# Mutations in a nanobody against a putative pterin-4-alpha-carbinolamine dehydratase

The target is a putative pterin-4-alpha-carbinolamine dehydratase from Gordonia.

Target sequence, possibly a single domain: MMGDGSSTAGWTATPGGLVARFRTRTMVRGLEFVTRVVAAAEAANHHPDIDFRYGSVVLTLITHDAGDEITELDHRLAREISTIASGLDLLS

Starting nanobody, numbered sequentially along the chain: QVKLQESGGGLVQPGESLTLSCAVSVRVSSNFILGWYRQAPGKQREMVASILSNGVAAYLDSVKGRFTVSRDNTKNTVKLQMNSLKPEDTAIYYCNALEFRSRRAYLYWGQGTQVTVSS

All structures and binding effects described here are computational predictions, and none has been measured.

## A58V and L98F

After A58V and L98F, the binder is predicted to bind far more loosely. In the starting design, Ala58 of CDR2 rests against target Met27, while Leu98 of CDR3 only grazes target Leu31, Val34 and Val38. The mutant has no reliable modelled pose. Both mutations add bulk, so crowding is plausible, but neither can be singled out. The starting sequence remains the working design.

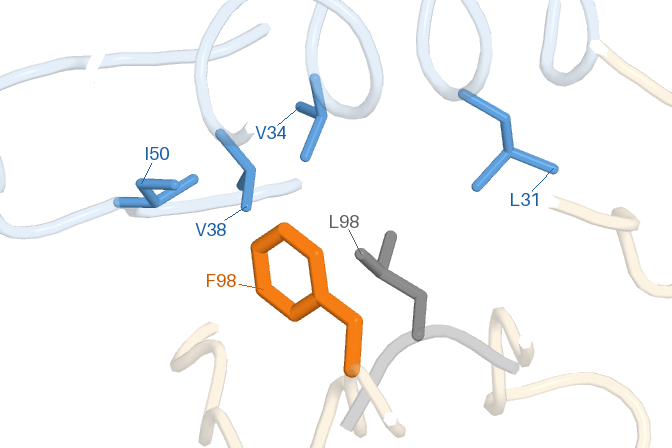
L98F near target Leu31, Val34, Val38 and Ile50, with the old side chain gray, the new one orange and target residues blue. Each close-up shows one of several predicted models, with close polar atoms joined by dashes; the discussion ignores those that don't recur across predictions.

## L98I and A105I

The predicted affinity of the L98I/A105I mutant increases. Both CDR3 positions previously made only glancing contact. Now Ile98 packs against target Val38, and Ile105 against target Ile50. Isoleucine branches close to the backbone and offers a compact nonpolar surface, which probably suits these aliphatic partners.

The pose also shifts. Framework Tyr37 hydrogen-bonds to the backbone of target Thr35 and meets target Ala39, and framework Met47 gains contact with Thr35. The binder's Arg104 loses its hydrogen bond and packing with target His47. The gain belongs to the pair of mutations, and both enter the working design.

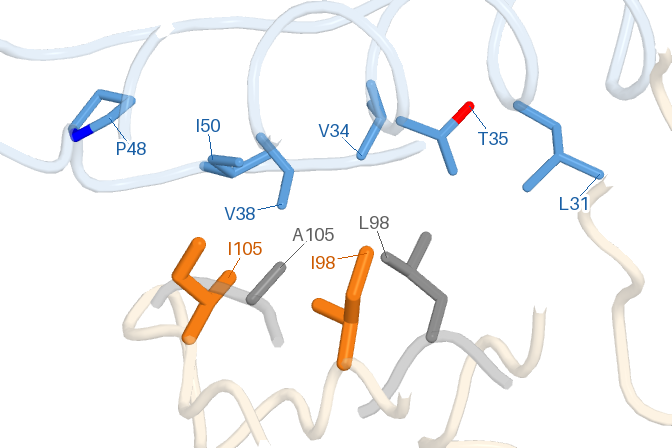
L98I and A105I with target Leu31, Val34, Thr35, Val38, Pro48 and Ile50.

## F100Y

Relative to the working design, F100Y is expected to bind much worse. Phe100 of CDR3 lies against Ile50 and Phe52 on a target strand, and with tyrosine no convincing pose emerges. The only addition is a hydroxyl group, which may lack room or a hydrogen-bonding partner on this nonpolar patch. Phe100 stays.

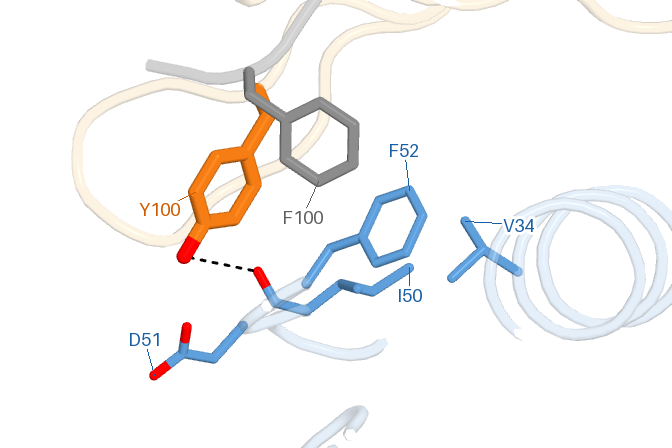
F100Y beside target Val34, Ile50, Asp51 and Phe52.

## I98V and F100Y

With I98V and F100Y together, binding is expected to be far weaker. Valine shortens the side chain that reaches target Val38, tyrosine again alters the ring facing target Ile50 and Phe52, and the complex cannot be modelled with confidence. Since F100Y alone has a similar effect, this mutant says little about valine. Neither mutation is kept.

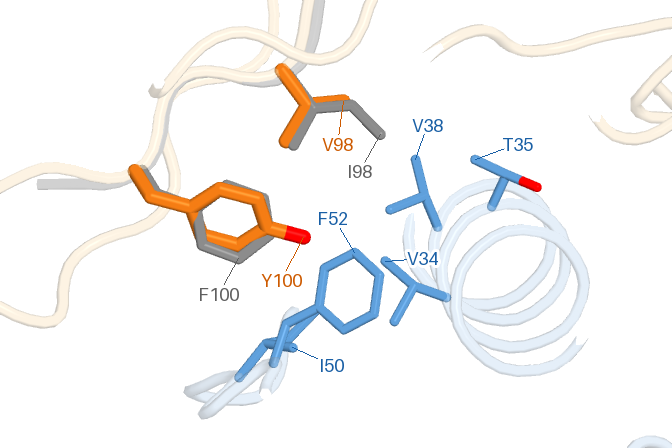
F100Y and I98V, laid onto the earlier design's pose, with target Val34, Thr35, Val38, Ile50 and Phe52.

## I33L and Y59F

The computed affinity of the I33L/Y59F mutant falls sharply. Ile33 of CDR1 bridges target Leu31 and Phe52, whereas Tyr59 of CDR2 merely brushes target Glu32 and Arg36. The mutant yields no dependable pose. Moving the branch at position 33 could spoil a close fit, or the lost hydroxyl could matter near those charges. The two effects cannot be separated, and both mutations are dropped.

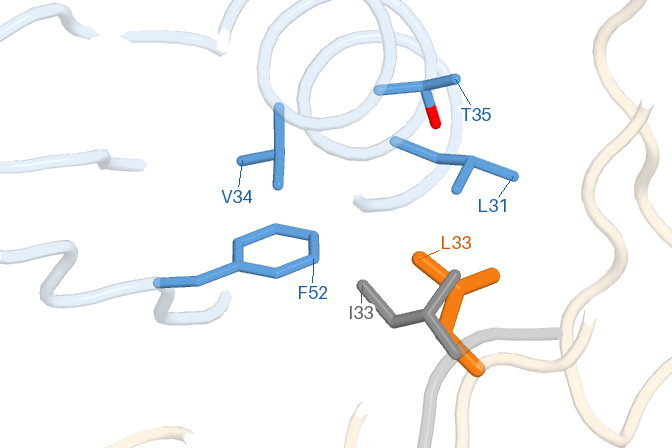
I33L among target Leu31, Val34, Thr35 and Phe52.

## I51W and V56Y

Compared with the working design, I51W with V56Y is predicted to bind about the same. In CDR2, Ile51 hardly reaches target Leu31, and Trp51 makes no consistent target contact. Val56 touches target Met27 and Val28, while Tyr56 retains only Val28.

The binder settles differently. Its Tyr37 trades the backbone hydrogen bond at target Thr35 for one at Ala39 and packs against Glu42, and its Gln44 meets target Ala43. Binder Ile33 leaves target Phe52, and binder Met47 leaves Thr35. These exchanges seem to cancel, and the working design is unchanged.

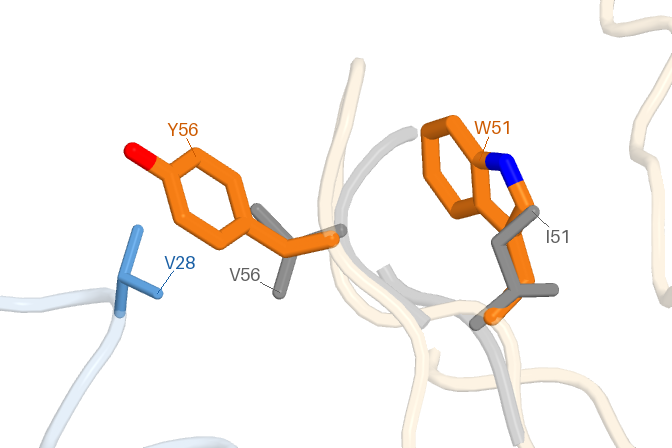
V56Y and I51W with target Val28, the old binder laid onto the new pose.

## I98L

After I98L, the binder is expected to bind much less tightly. Ile98 sits against target Val38, and restoring the original leucine leaves no credible pose. The two residues are isomers, so shape probably matters more here than size or hydrophobicity. This reversion shows that Ile98 counts in the predictions, at least alongside Ile105, and it is retained.

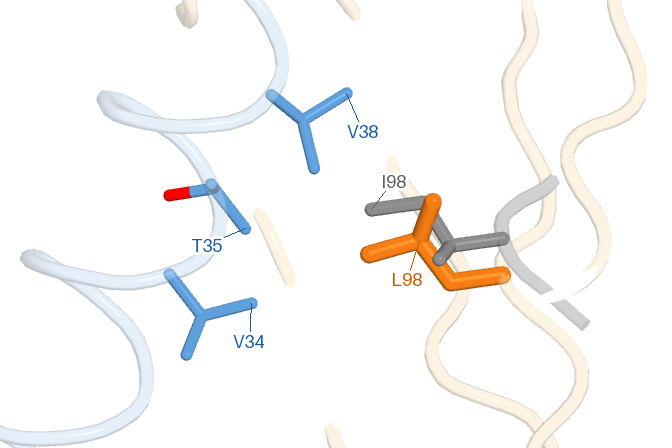
I98L facing target Val34, Thr35 and Val38.

## V56M and R103Q

Predicted affinity drops steeply for the V56M/R103Q mutant. Binder Val56 covers target Met27 and Val28. Arg103 of CDR3 lies against target Asp51 and forms a backbone-to-backbone hydrogen bond with target Ile50. No trustworthy pose is found for the mutant. Glutamine removes a positive charge beside an acidic residue and methionine adds a longer, flexible chain, so either could contribute. Neither is adopted.

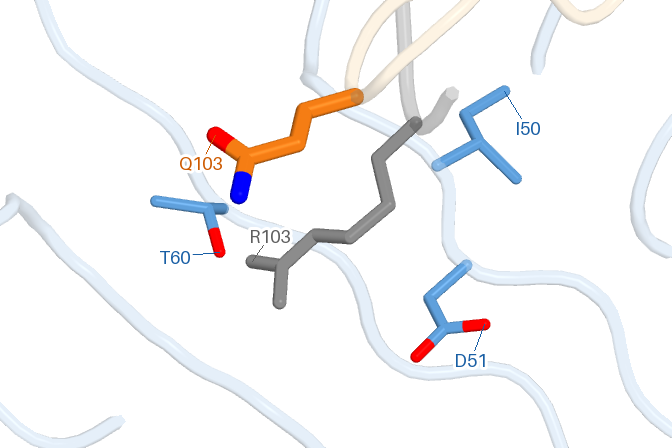
R103Q near target Ile50, Asp51 and Thr60.

## L52N

Against the working design, L52N is computed to bind far worse. Leu52 of CDR2 packs on Met27 and Leu31 of a target helix, and the asparagine mutant has no well-defined pose. Asparagine is roughly leucine-shaped, but its amide would likely give up water without finding polar partners on those side chains. Leu52 remains.

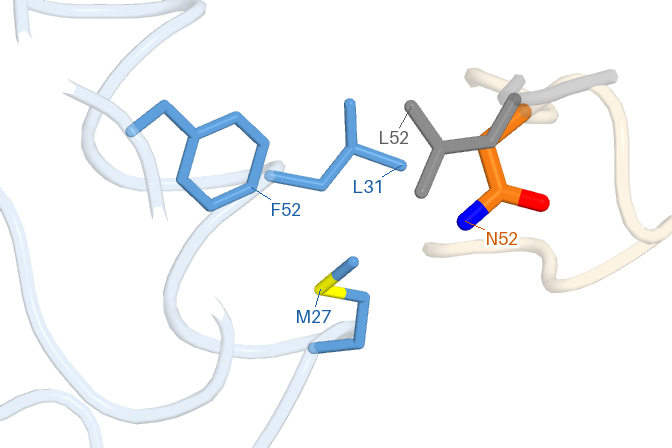
L52N with target Met27, Leu31 and Phe52.

## L107Q

Following L107Q, the modelled binding is much looser. Leu107 of CDR3 contacts target Val38 and Glu42, while glutamine gives no reliable placement of the binder. An amide could in principle hydrogen-bond to glutamate, but this position seems to depend on nonpolar contact with Val38 and the carbon stem of Glu42. The mutation is discarded.

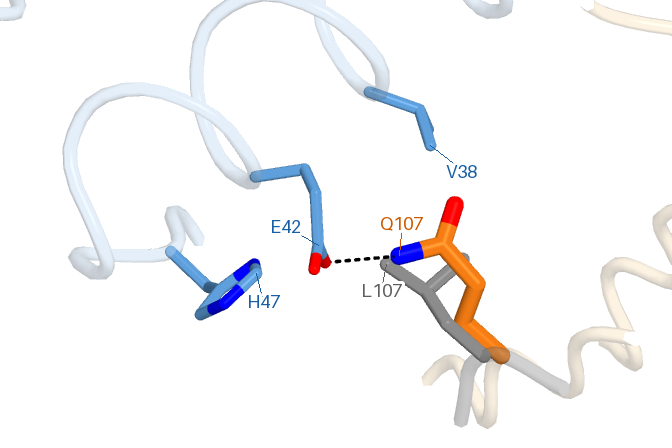
L107Q beside target Val38, Glu42 and His47.

## I98M and L107M

The I98M/L107M mutant shows a large decrease in predicted affinity. Both original residues press on target Val38, with Leu107 also reaching target Glu42, and the mutant cannot be posed with confidence. Methionine keeps the nonpolar character but is unbranched and flexible, which may fit this helix face poorly at either position or both. The working design stands.

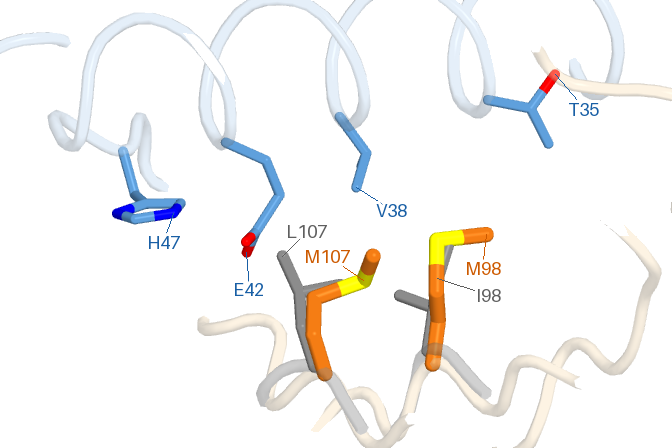
L107M and I98M with target Thr35, Val38, Glu42 and His47.

## F100L and I105L

Relative to the working design, F100L with I105L is predicted to bind much worse. Leu100 still meets target Phe52 but loses the contact that phenylalanine makes with target Ile50. Leu105, like isoleucine, packs on Ile50.

Elsewhere, binder Arg103 loses its backbone hydrogen bond to target Ile50, and binder Val56 leaves target Met27. An unfavorable approach between binder Asp61 and target Glu32 also disappears, evidently without compensating. The pair appears to loosen CDR3's hold on the strand and is not kept.

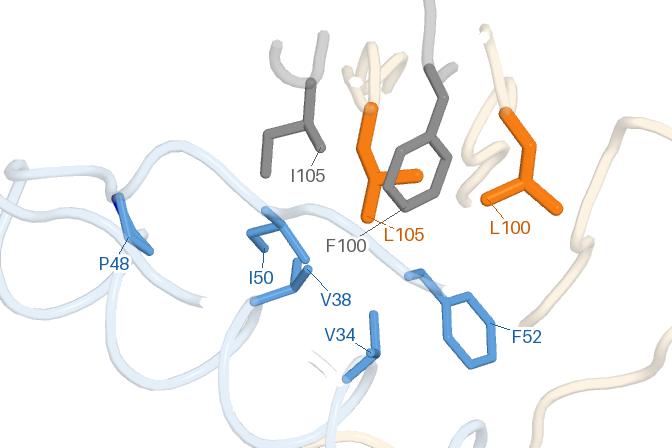
I105L and F100L with target Val34, Val38, Pro48, Ile50 and Phe52.

## L52D and I98L

After L52D and I98L, the binder is expected to bind far more weakly. Aspartate puts a charge where leucine contacts target Met27 and Leu31, Leu98 replaces the isoleucine against target Val38, and no convincing pose results. Burying a carboxylate should be costly, but I98L alone could account for the outcome. Both are set aside.

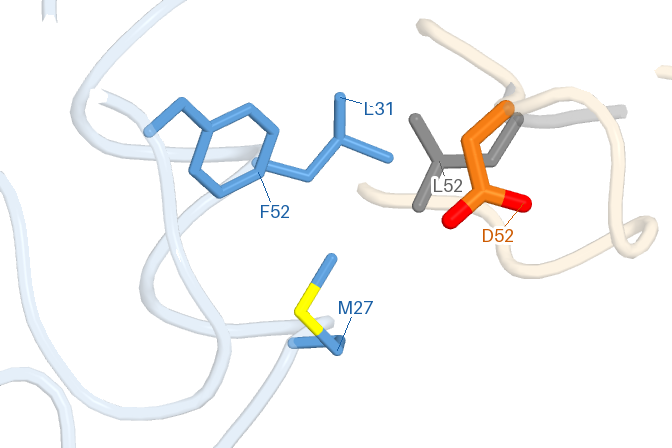
L52D, laid onto the earlier design's pose, with target Met27, Leu31 and Phe52.

## F100L and R103G

The computed affinity of the F100L/R103G mutant decreases. Leu100 again keeps target Phe52 and loses Ile50. Gly103 gives up arginine's packing on target Asp51 but preserves the hydrogen bond to Ile50, which needs only backbone atoms. Target Glu32 gains a salt bridge with binder Lys64 and is no longer close to binder Asp61.

The decline is milder than with F100L and I105L, perhaps because the backbone bond survives or the charges pair better. Neither mutation is carried forward.

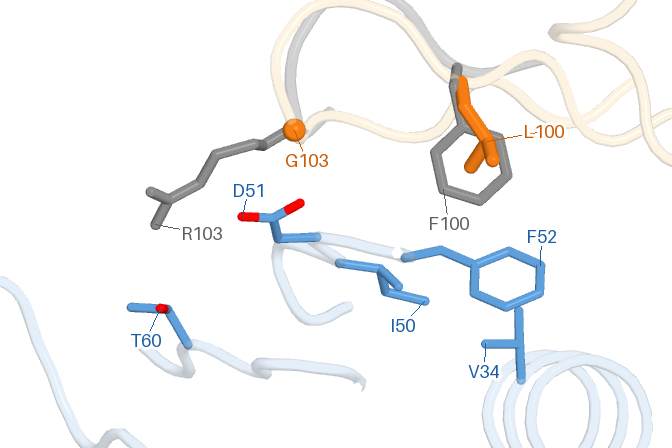
R103G and F100L with target Val34, Ile50, Asp51, Phe52 and Thr60.

## I105R

Next to the working design, I105R is expected to bind far worse. Arginine still packs on target Ile50, as isoleucine does, but its neighbors suffer. Binder Arg103 loses its backbone bond to Ile50 and its contact with target Asp51, and binder Arg104 loses a salt bridge to target Asp49. A long, charged side chain here may unsettle the loop's fit along the strand. Ile105 is kept.

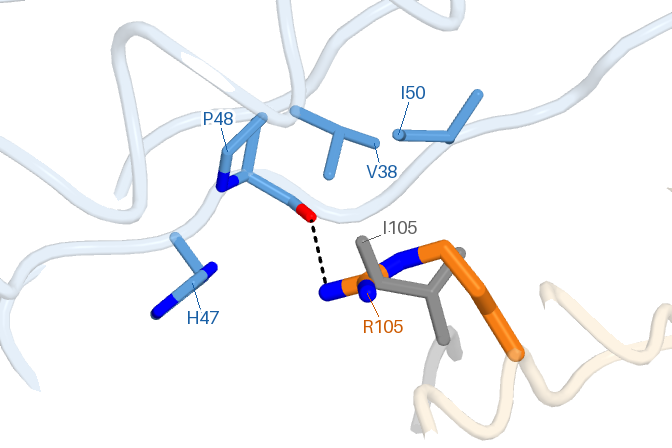
I105R near target Val38, His47, Pro48 and Ile50.

## L107V

After L107V, the binder is predicted to bind more tightly. Valine maintains leucine's contacts with target Val38 and Glu42. Binder Arg103 gains packing on target Ile50, while binder Met47 loses target Thr35. The shorter, branched side chain may let CDR3 seat more snugly, although the contacts do not fully explain the gain. L107V joins the working design.

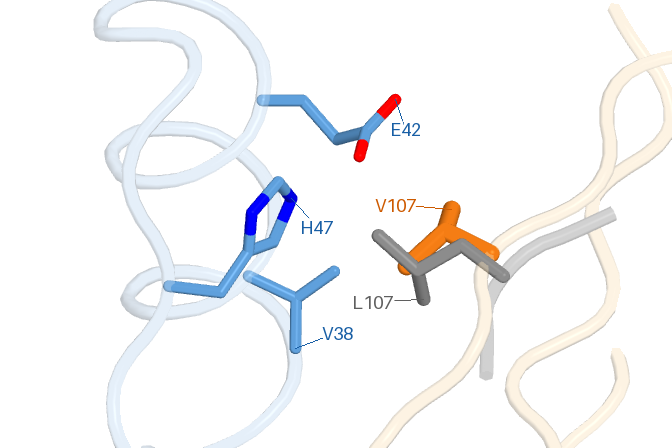
L107V with target Val38, Glu42 and His47.

## F100D

The F100D mutant's predicted affinity is greatly reduced. The ring covering target Ile50 and Phe52 gives way to a small carboxylate, and no dependable pose remains. Lost nonpolar surface and a charge close to target Asp51 are both plausible causes. The working design keeps Phe100.

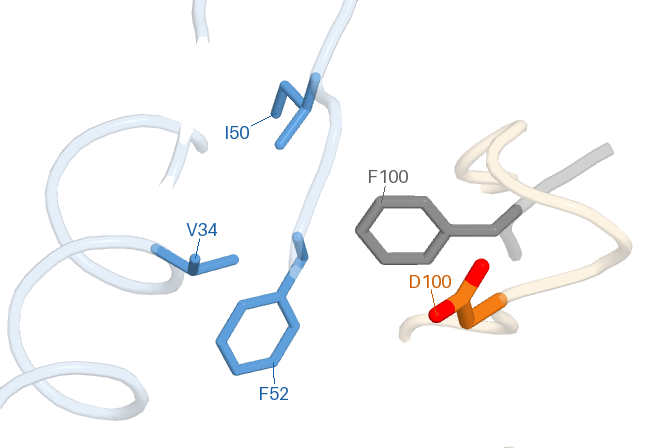
F100D facing target Val34, Ile50 and Phe52.

## The final design

The best design overall carries L98I, A105I and L107V. It is predicted to bind far better than the starting nanobody, with a confidently modelled interface.

Final sequence: QVKLQESGGGLVQPGESLTLSCAVSVRVSSNFILGWYRQAPGKQREMVASILSNGVAAYLDSVKGRFTVSRDNTKNTVKLQMNSLKPEDTAIYYCNAIEFRSRRIYVYWGQGTQVTVSS

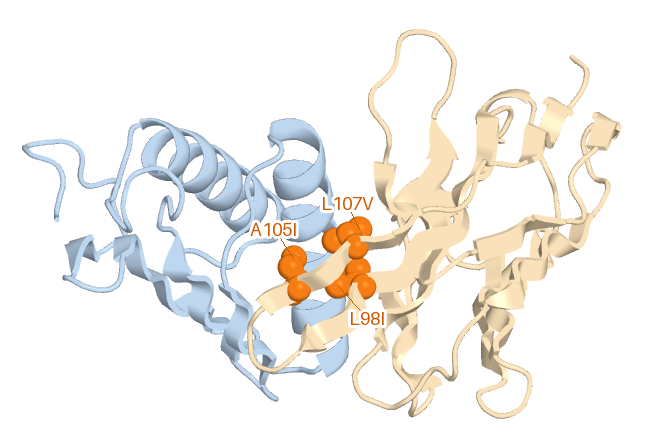
The final complex, with the target pale blue, the binder pale orange and side chains that differ from the start as orange spheres.

## What this target wants from a binder

The predictions favor a closely fitted nonpolar surface spanning the target's helix and neighboring strand. Target Val38 is best served by compact, beta-branched binder residues, Ile98 and Val107. Target Ile50 and Phe52 favor the plain aromatic ring of binder Phe100, with Ile105 beside Ile50. Binder Leu52 covers target Leu31 and appears to need a nonpolar side chain. Binder Ile33, Val56 and Ala58 extend this surface, though none is tested alone.

Polar contacts border these patches in the final model. Binder Arg103 bonds to the backbone of target Ile50 and forms a salt bridge with Asp51, while binder Arg104 pairs with target Asp49. Framework Tyr37 and Trp109 hydrogen-bond to the target's Thr35 backbone and Glu42, respectively. Binder Asp61 remains near the like-charged target Glu32.

The predictions disfavor polar or charged side chains at binder positions 52, 100, 105 and 107, as well as changes that pull CDR3 off the strand. Even conservative substitutions call for care, since Leu98 and Tyr100 each bring a large predicted loss.